The target is the bacterial divalent-cation tolerance protein CutA.

Target sequence: MLPSDPDQPNQSHSQPASHESDRGAAEPEVLQVLTTTAQLEDAQRIAERLVADRLAACVQIEAPIRSLYRWDNQVQDDTEYRLTAKTTRDRFPTLCACLEEIHPYDVPEIIATLVIAGSPAYLQWVAEQVSE

Starting nanobody, numbered sequentially along the chain: QVQLQESGGGLEQPGGSLRLSCATSGVAVSDLTIGWYRQAPGKQRELVATFGESGHTYYADFVEGRFTISRDNAKNTVYLQMNGLRPEDTAVYYCHAMLWSEDGIYLNHYWGQGTQVTVSS

Here is the predicted structure of the unmutated complex.
């Protein structure tokens, strides 16, 4: 399923800490990160950036959703595009920092859910795509 | 508690170089996602570079290969080597770190006090 890369990283640098080895490569902590935009163009720009910079393995953009919420003491009723990014716990802090830089909203939704299970090949593929 | 202390700022000519340092205490630097933001007068603070726990680096587009972030675990310090400096690099540079809470649910953020970099026009 996941491609075998002949450039598979030459892991020449040693493991820096025992805590990292305790987590092991066979147990990547994959996250689903959710955010929304008002415009499809922004969703596309964000998705392309996160994948290109290896902050996410993939980003899915859903068909438009309807969002109701209170802002400035008024209920809003907007059309938005939801993005779901697959990444790892290790990459999430940088992904979050990047989203705060490029997201068009002042206070964007940036939330993550832990993937508690998945096919091993898929989870490993996610971890590989966000690794150097 | 986690503390960050920057040094190495100063005045430079266009094309010149500076190396910023961020000494960390209260935590092993290898446990942090740590890096640099900058803020020019009248502008929003912006991300410059990060160094992840696993050693992955990230650079803002405006860096254009001119800056290099590195980590020295033995000295508990992160560096930003800044080459090819331009007047638009003039800003206060802040060390910034993120640390997962013990339960793994929350990211704690830490900031240094900032160091001024000025590149003459």
């Amino acid at each position: 399923m996941l491609p075998s890369d002949p450039d598979q990283p030459n892991q020449s640098h040693s493991q820096p800490a025992s805590h990292e080895s305790d987590r092991g490569a066979a147990e990547p902590e994959v996250l689903q990160v959710l955010t929304t935009t008002a415009q499809l163009e922004d969703a596309q720009r964000i998705a392309e950036r996160l994948v290109a910079d290896r902050l996410a393995a993939c980003v899915q953009i859903e068909a438009p959703i309807r969002s109701l919420y209170r802002w400035d003491n008024q209920v809003q009723d907007d059309t938005e595009y939801r993005l779901t990014a697959k990444t790892t716990r290790d990459r999430f802090p940088t992904l979050c920092a990047c989203l705060e830089e490029i997201h068009p909203y002042d206070v964007p939704e940036i939330i993550a859910t832990l993937v508690i299970a998945g096919s091993p090949a898929y989870l490993q593929w996610v971890a590989e795509q966000v690794s150097e | 508690q986690v503390q960050l202390q920057e040094s190495g700022g100063g005045l430079e000519q266009p094309g010149g170089s500076l190396r910023l340092s961020c000494a960390t205490s209260g935590v092993a630097v290898s446990d942090l996602t740590i890096g640099w933001y900058r803020q020019a007068p009248g502008k929003q603070r912006e991300l410059v570079a990060t160094f992840g726990e696993s050693g992955h680096t990230y650079y803002a587009d405006f860096v254009e290969g001119r800056f290099t972030i590195s980590r020295d675990n033995a000295k508990n310090t992160v560096y930003l080597q800044m080459n090819g400096l331009r007047p638009e690099d003039t800003a206060v540079y802040y060390c910034h770190a993120m640390l997962w809470s013990e339960d793994g649910i929350y990211l704690n953020h830490y900031w240094g006090q900032g160091t001024q970099v000025t590149v003459s026009s």

All structures here are computed, and so is every verdict on whether a substitution strengthens, weakens or preserves binding; nothing is measured.

## Round 1: His56Ser

The His56Ser variant is a keeper, predicted to bind better than the starting design. In the binder's CDR2, His56 hydrogen-bonds to the target's Asp90 and rests against Arg91 and Ser131. Serine keeps only the Arg91 contact, but neighbouring binder Thr57 gains a backbone hydrogen bond to Arg91.

There are costs: binder Tyr58 leaves the target's Cys98, and framework Asp61 trades its salt bridge with target Arg49 for a place near the like-charged Asp53. The smaller side chain may let CDR2 settle against Arg91 well enough to outweigh them. This variant becomes the parent.

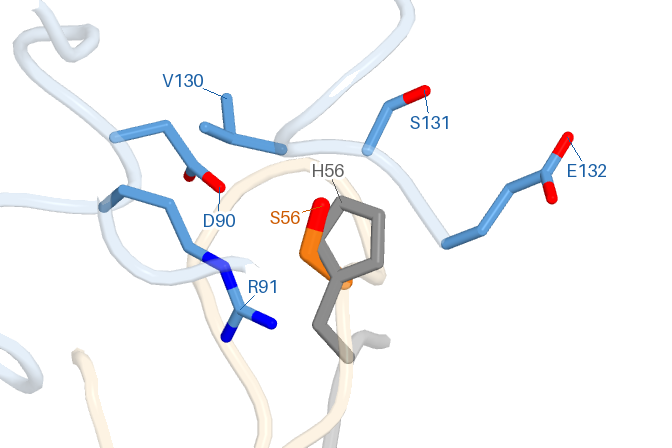
His56Ser, with the old side chain in gray, the new one in orange, and target residues Asp90, Arg91, Val130, Ser131 and Glu132 in blue. Only one of the repeated predictions is pictured each time, with dashes for its possible hydrogen bonds; only those that persist from model to model count as bonds in the text.

## Round 2: Ser54Asn

For the Ser54Asn variant, we'd expect binding to be much weaker than the parent's. Ser54, in CDR2, hydrogen-bonds to the target's Asp90 through backbone and side chain. Asparagine loses that hold and only grazes Arg91 and Ser131. Binder Tyr58 regains its Cys98 contact and Asp61 its salt bridge, yet these do not compensate, which suggests that the grip on Asp90 matters more. Ser54 stays.

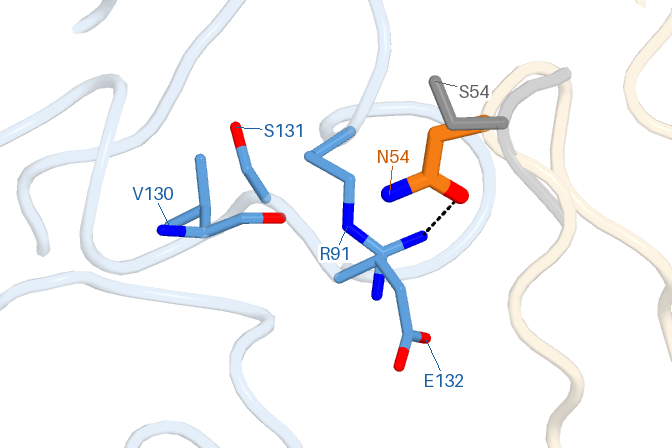
Ser54Asn near target Arg91, Val130, Ser131 and Glu132, with the old binder overlaid on the new pose.

## Round 3: Glu53Gly, Ser54Gln, Ser56Thr

With Glu53Gly, Ser54Gln and Ser56Thr together, binding is expected to fall sharply, and no reliable bound arrangement emerges. In the parent, Glu53 and Ser54 hydrogen-bond to the target's Asp90, while Ser56 lies against Arg91. Glycine loosens a backbone, glutamine lengthens the side chain and threonine adds a branch. Any of these could unsettle CDR2, and the parent is kept.

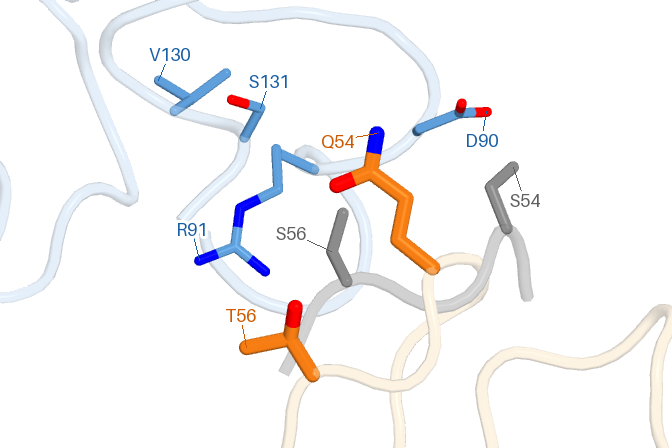
Ser56Thr and Ser54Gln with target Asp90, Arg91, Val130 and Ser131.

## Round 4: Thr57Tyr, Tyr58Arg, Leu107Val

The variant carrying Thr57Tyr, Tyr58Arg and Leu107Val is dropped, with far worse predicted binding and an uncertain placement on the target. The parent's Thr57 makes the backbone bond to Arg91, and its Tyr58 covers the target's Asp53, Leu55 and Thr94. In CDR3, Leu107 sits against target Phe92 and Pro93. Arginine lacks tyrosine's broad ring and valine has less reach than leucine, so packing may suffer in either loop.

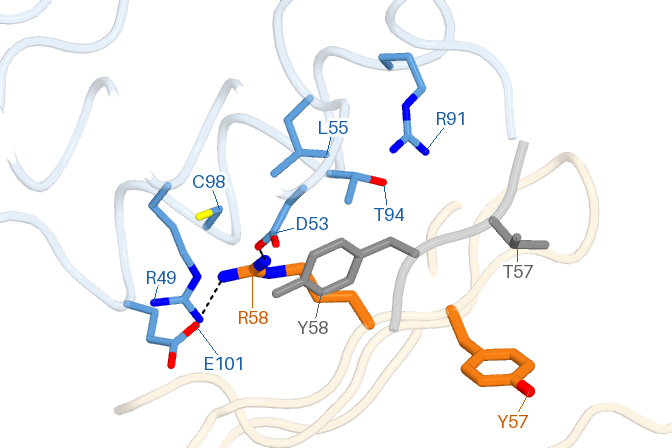
Tyr58Arg and Thr57Tyr with target Arg49, Asp53, Leu55, Arg91, Thr94, Cys98 and Glu101.

## Round 5: Thr33Ile, Ser54Glu, Leu107Val

For Thr33Ile, Ser54Glu and Leu107Val combined, we'd expect much weaker binding than the parent's. The complex is too uncertain to show new contacts. Thr33, in CDR1, normally touches the target's Pro93, as does Leu107, so that patch is altered from different sides. Glu54 would also bring a negative charge toward target Asp90, where serine offered a hydrogen bond. Repulsion is plausible but not isolated here, and the set is discarded.

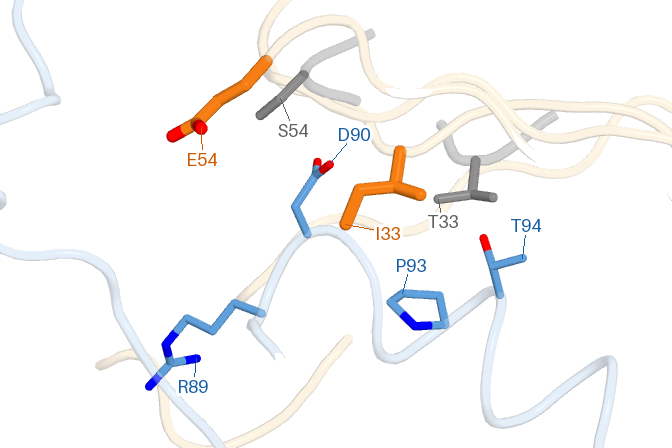
Thr33Ile and Ser54Glu with target Arg89, Asp90, Pro93 and Thr94.

## Round 6: Ser54Arg, Tyr58Ser, Leu107Gly

Once Ser54Arg, Tyr58Ser and Leu107Gly are introduced, binding is expected to drop steeply, with no dependable model of the complex. Arginine could in principle complement the target's Asp90. However, serine removes the ring that covers target Leu55 and Thr94, and glycine removes the side chain that meets Phe92 and Pro93. Losing so much packing could mask any effect at position 54. The parent is unchanged.

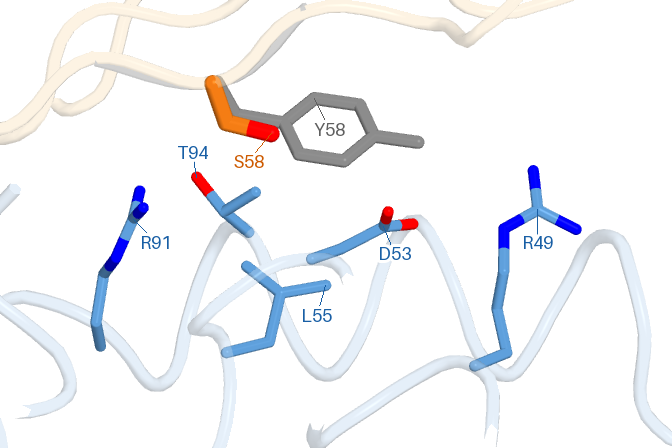
Tyr58Ser near target Arg49, Asp53, Leu55, Arg91 and Thr94, with the variant overlaid on the earlier design's pose.

## Round 7: Gly52Ser, Ser54Arg, Leu99Lys

The variant with Gly52Ser, Ser54Arg and Leu99Lys is predicted to bind better than the parent. In CDR2, Gly52 hardly reaches the target's Asp90, whereas Ser52 hydrogen-bonds to it. Arg54 keeps the backbone bond to Asp90 and replaces serine's side-chain bond with packing. Position 99, in CDR3, has no lasting contact with the target as either leucine or lysine.

A hydroxyl and a positive charge both suit an acidic partner, so a better fit around Asp90 is a reasonable reading, though no single substitution can take the credit. All three pass into the new parent.

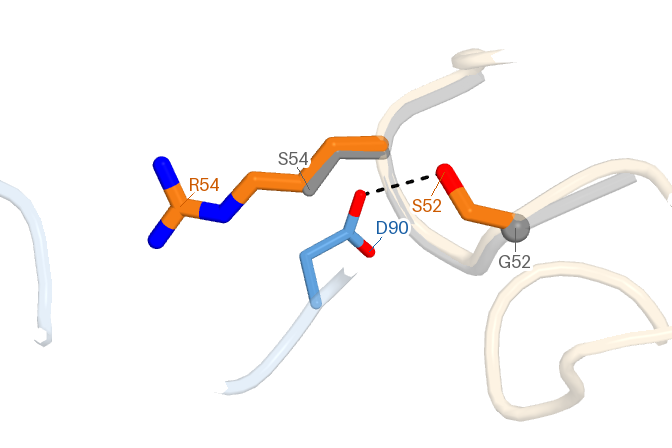
Ser54Arg and Gly52Ser with target Asp90.

## Round 8: Gly104Asp

For the Gly104Asp variant, we'd expect binding on par with the parent's. Gly104, in CDR3, makes a backbone hydrogen bond to the target's Arg89, and aspartate exchanges it for a salt bridge. Binder Arg54 also gains a hydrogen bond to the backbone of target Gly24. Charged groups must shed water to pair up, which may explain why the new bridge brings no net benefit. Gly104 is retained.

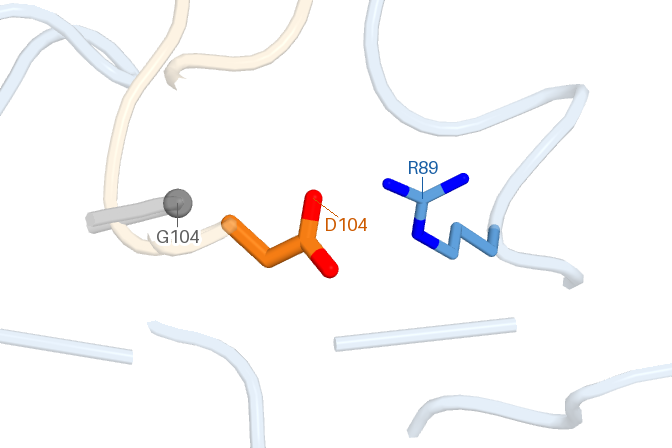
Gly104Asp with target Arg89.

## Round 9: Glu53Tyr, Tyr58His, Gly104His

With Glu53Tyr, Tyr58His and Gly104His, binding is expected to decrease greatly, and the binder finds no convincing position. The parent's Glu53 and Gly104 make backbone bonds to the target's Asp90 and Arg89, respectively, which added rings might disturb. Its Tyr58 now hydrogen-bonds to target Arg49 as well as covering Asp53, Leu55 and Thr94, a span that the shorter histidine may not manage. These effects cannot be separated, and none of the substitutions is kept.

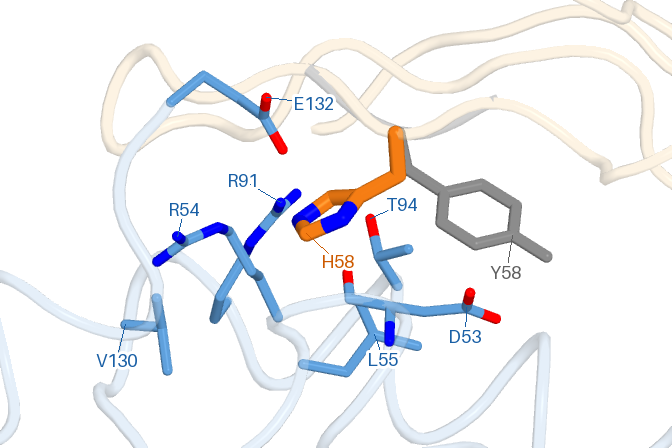
Tyr58His near the target's Asp53, Arg54, Leu55, Arg91 and Thr94, with the variant overlaid on the earlier design's pose.

## Round 10: Ser56Ala

The Ser56Ala variant is rejected, as it is predicted to bind far worse. Ser56 lies against the target's Arg91, while alanine touches Glu132 instead. Only a hydroxyl has been removed, so smallness alone is not enough here. Serine's polarity may help seat the loop, but it shows no hydrogen bond to the target, and the contacts do not fully explain so large a loss.

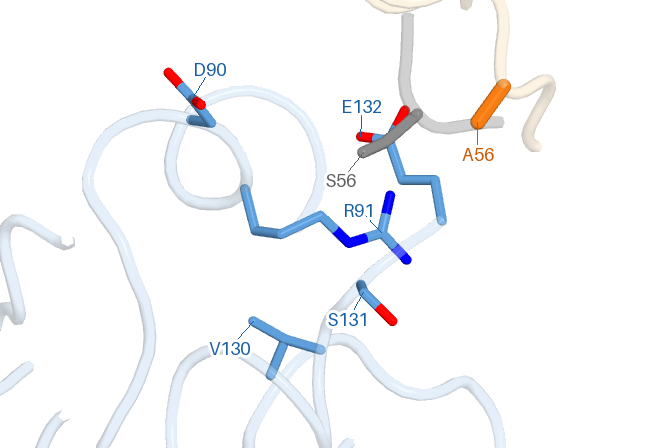
Ser56Ala with target Asp90, Arg91, Val130, Ser131 and Glu132.

## Round 11: Ser56Trp, Tyr58Arg, Gly104Arg

For Ser56Trp, Tyr58Arg and Gly104Arg together, we'd expect binding far below the parent's, and no trustworthy complex is obtained. Tryptophan puts great bulk where serine meets the target's Arg91. Arg58 would bring a positive charge toward target Arg49, tyrosine's hydrogen-bond partner, and Arg104 would do the same near target Arg89. Crowding and repulsion are both possible causes. The parent stands.

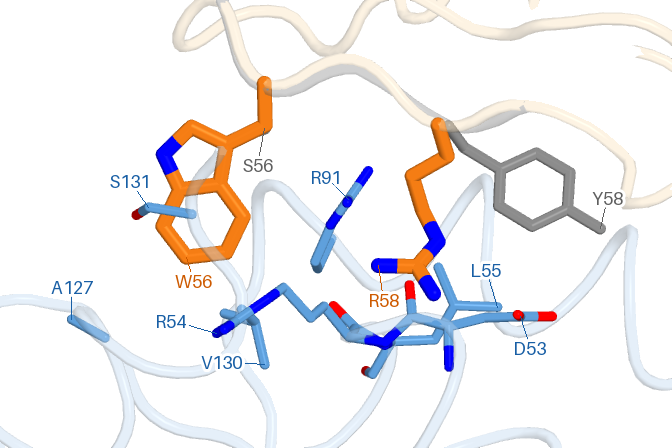
Tyr58Arg and Ser56Trp near the target's Asp53, Arg54, Leu55, Arg91, Val130 and Ser131, with the variant overlaid on the earlier design's pose.

## Round 12: Thr33Pro

Once Thr33Pro is made, binding is expected to weaken severely, leaving the binder's placement unresolved. Thr33 contributes only packing against the target's Pro93. Proline restricts the backbone and removes its amide hydrogen, so the damage may come from reshaping CDR1 as much as from losing that contact. Threonine stays.

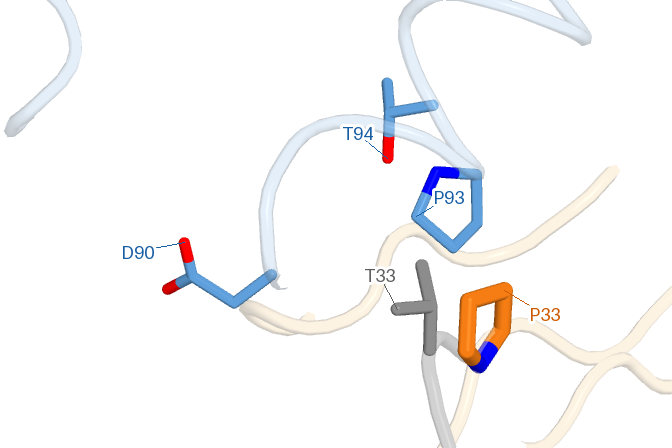
Thr33Pro with target Asp90, Pro93 and Thr94.

## Round 13: Tyr58Thr

The Tyr58Thr variant is predicted to bind far worse and is set aside, again without a credible bound structure. Threonine keeps a hydroxyl, but is probably too short to reach the target's Arg49 or to cover Asp53, Leu55 and Thr94. Because this substitution comes alone, it points directly to Tyr58 as important. It also fits the predicted losses in every earlier combination that replaced this residue.

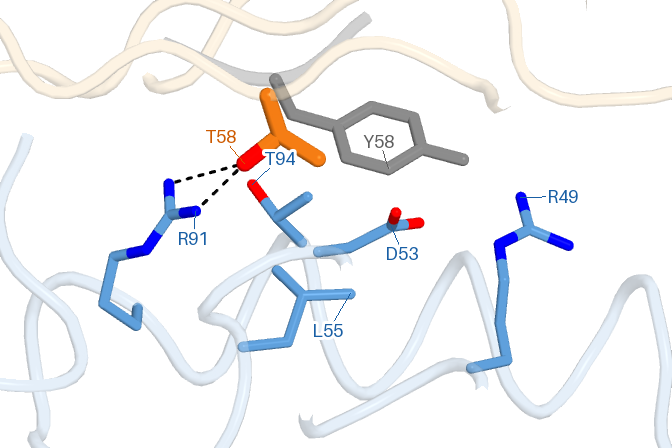
Tyr58Thr with target Arg49, Asp53, Leu55, Arg91 and Thr94.

## Round 14: Arg54Ser

For the Arg54Ser reversion, we'd expect binding to match the parent's, so Arg54 remains. Serine preserves the backbone bond to the target's Asp90 and swaps arginine's packing for a side-chain hydrogen bond. The backbone bond, which Asn54 lost, appears to matter more than charge.

The gain in round 7 therefore does not seem to need arginine. Ser52 is the likelier source because it touches the target, although it has not been separated from Lys99.

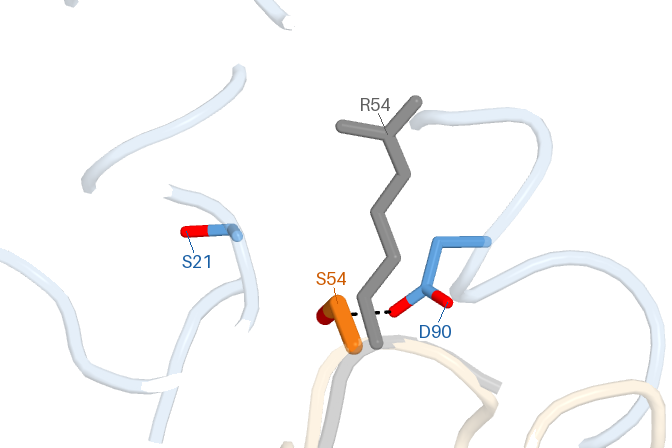
Arg54Ser with target Ser21 and Asp90.

## Round 15: Trp100Tyr

With Trp100Tyr, binding is expected to stay level with the parent's. Trp100, in CDR3, lies against the target's Arg89, Phe92 and Pro93. Tyrosine covers the same residues and adds a hydrogen bond to the Arg89 backbone. Either aromatic seems to serve, with the new bond perhaps offsetting the smaller ring. Trp100 is kept.

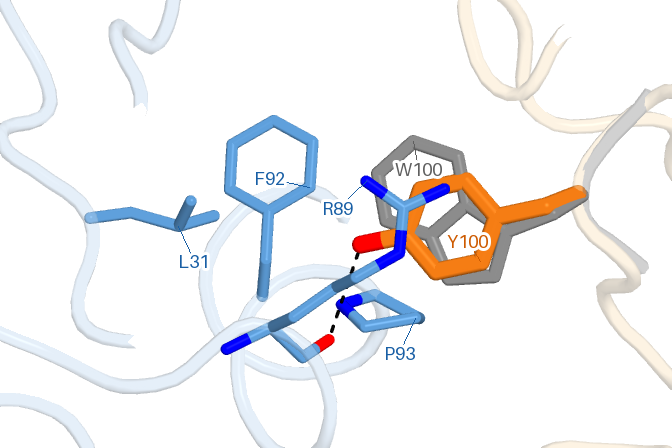
Trp100Tyr with target Leu31, Arg89, Phe92 and Pro93.

## Round 16: Thr50Tyr, Thr57Val, Tyr58Asn

The variant combining Thr50Tyr, Thr57Val and Tyr58Asn is dropped: predicted binding is far worse, and its position on the target is unclear. Thr50, in CDR2, both touches and hydrogen-bonds to the target's Thr94, a fit that tyrosine could crowd. Valine could in principle keep Thr57's backbone bond to Arg91. Losing the Tyr58 ring may be explanation enough, given round 13, so little can be concluded about the other positions.

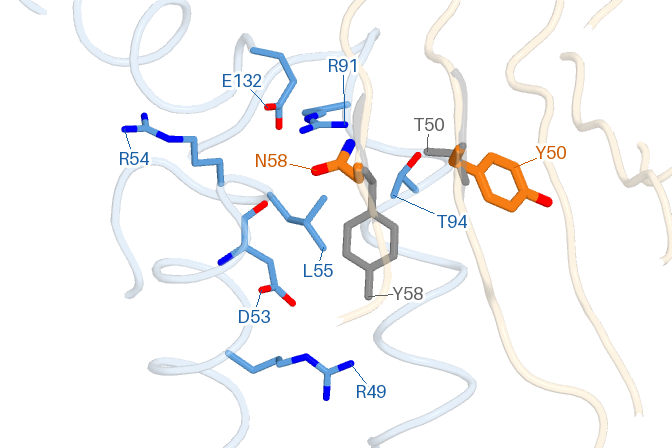
Tyr58Asn and Thr50Tyr near the target's Arg49, Asp53, Leu55, Arg91 and Thr94, with the variant overlaid on the earlier design's pose.

## What the predictions favor

The best design is the round 7 variant, carrying Gly52Ser, Ser54Arg, His56Ser and Leu99Lys. It is predicted to bind far better than the starting nanobody, with a confidently modelled interface.

Final sequence: QVQLQESGGGLEQPGGSLRLSCATSGVAVSDLTIGWYRQAPGKQRELVATFSERGSTYYADFVEGRFTISRDNAKNTVYLQMNGLRPEDTAVYYCHAMKWSEDGIYLNHYWGQGTQVTVSS

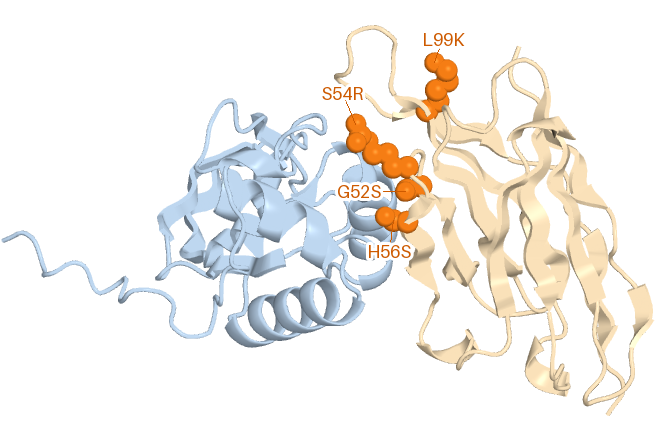
The final complex, with the target in pale blue, the binder in pale orange and side chains that differ from the start as orange spheres.

The modelled interface centres on CutA's helical stretch from Arg89 to Thr94. Around target Asp90, the predictions favor a CDR2 rich in hydrogen bonds: serine at 52, backbone bonds from 53 and 54, and either serine or arginine at 54. At target Arg91, they favor serine at binder position 56 over histidine or alanine, alongside the backbone bond from Thr57. Binder Thr50 pairs with target Thr94, and Tyr58 supplies both a ring over Asp53, Leu55 and Thr94 and a hydrogen bond to Arg49.

The target's Phe92 and Pro93 form a nonpolar patch, met by an aromatic at binder position 100 (tryptophan or tyrosine) and by Leu107, with Thr33 and Met98 also against Pro93. Leu107 was changed only in combinations and Met98 never, so their roles rest mainly on the structure. Near target Arg89, glycine and aspartate at 104 fare alike.

The predictions argue against replacing Tyr58, and against proline at 33, asparagine at 54 and alanine at 56. They give no reward for simply adding a salt bridge or hydrogen bond near Arg89, and instead favor designs that keep CDR2 seated on Asp90 and Arg91 with the surrounding packing intact.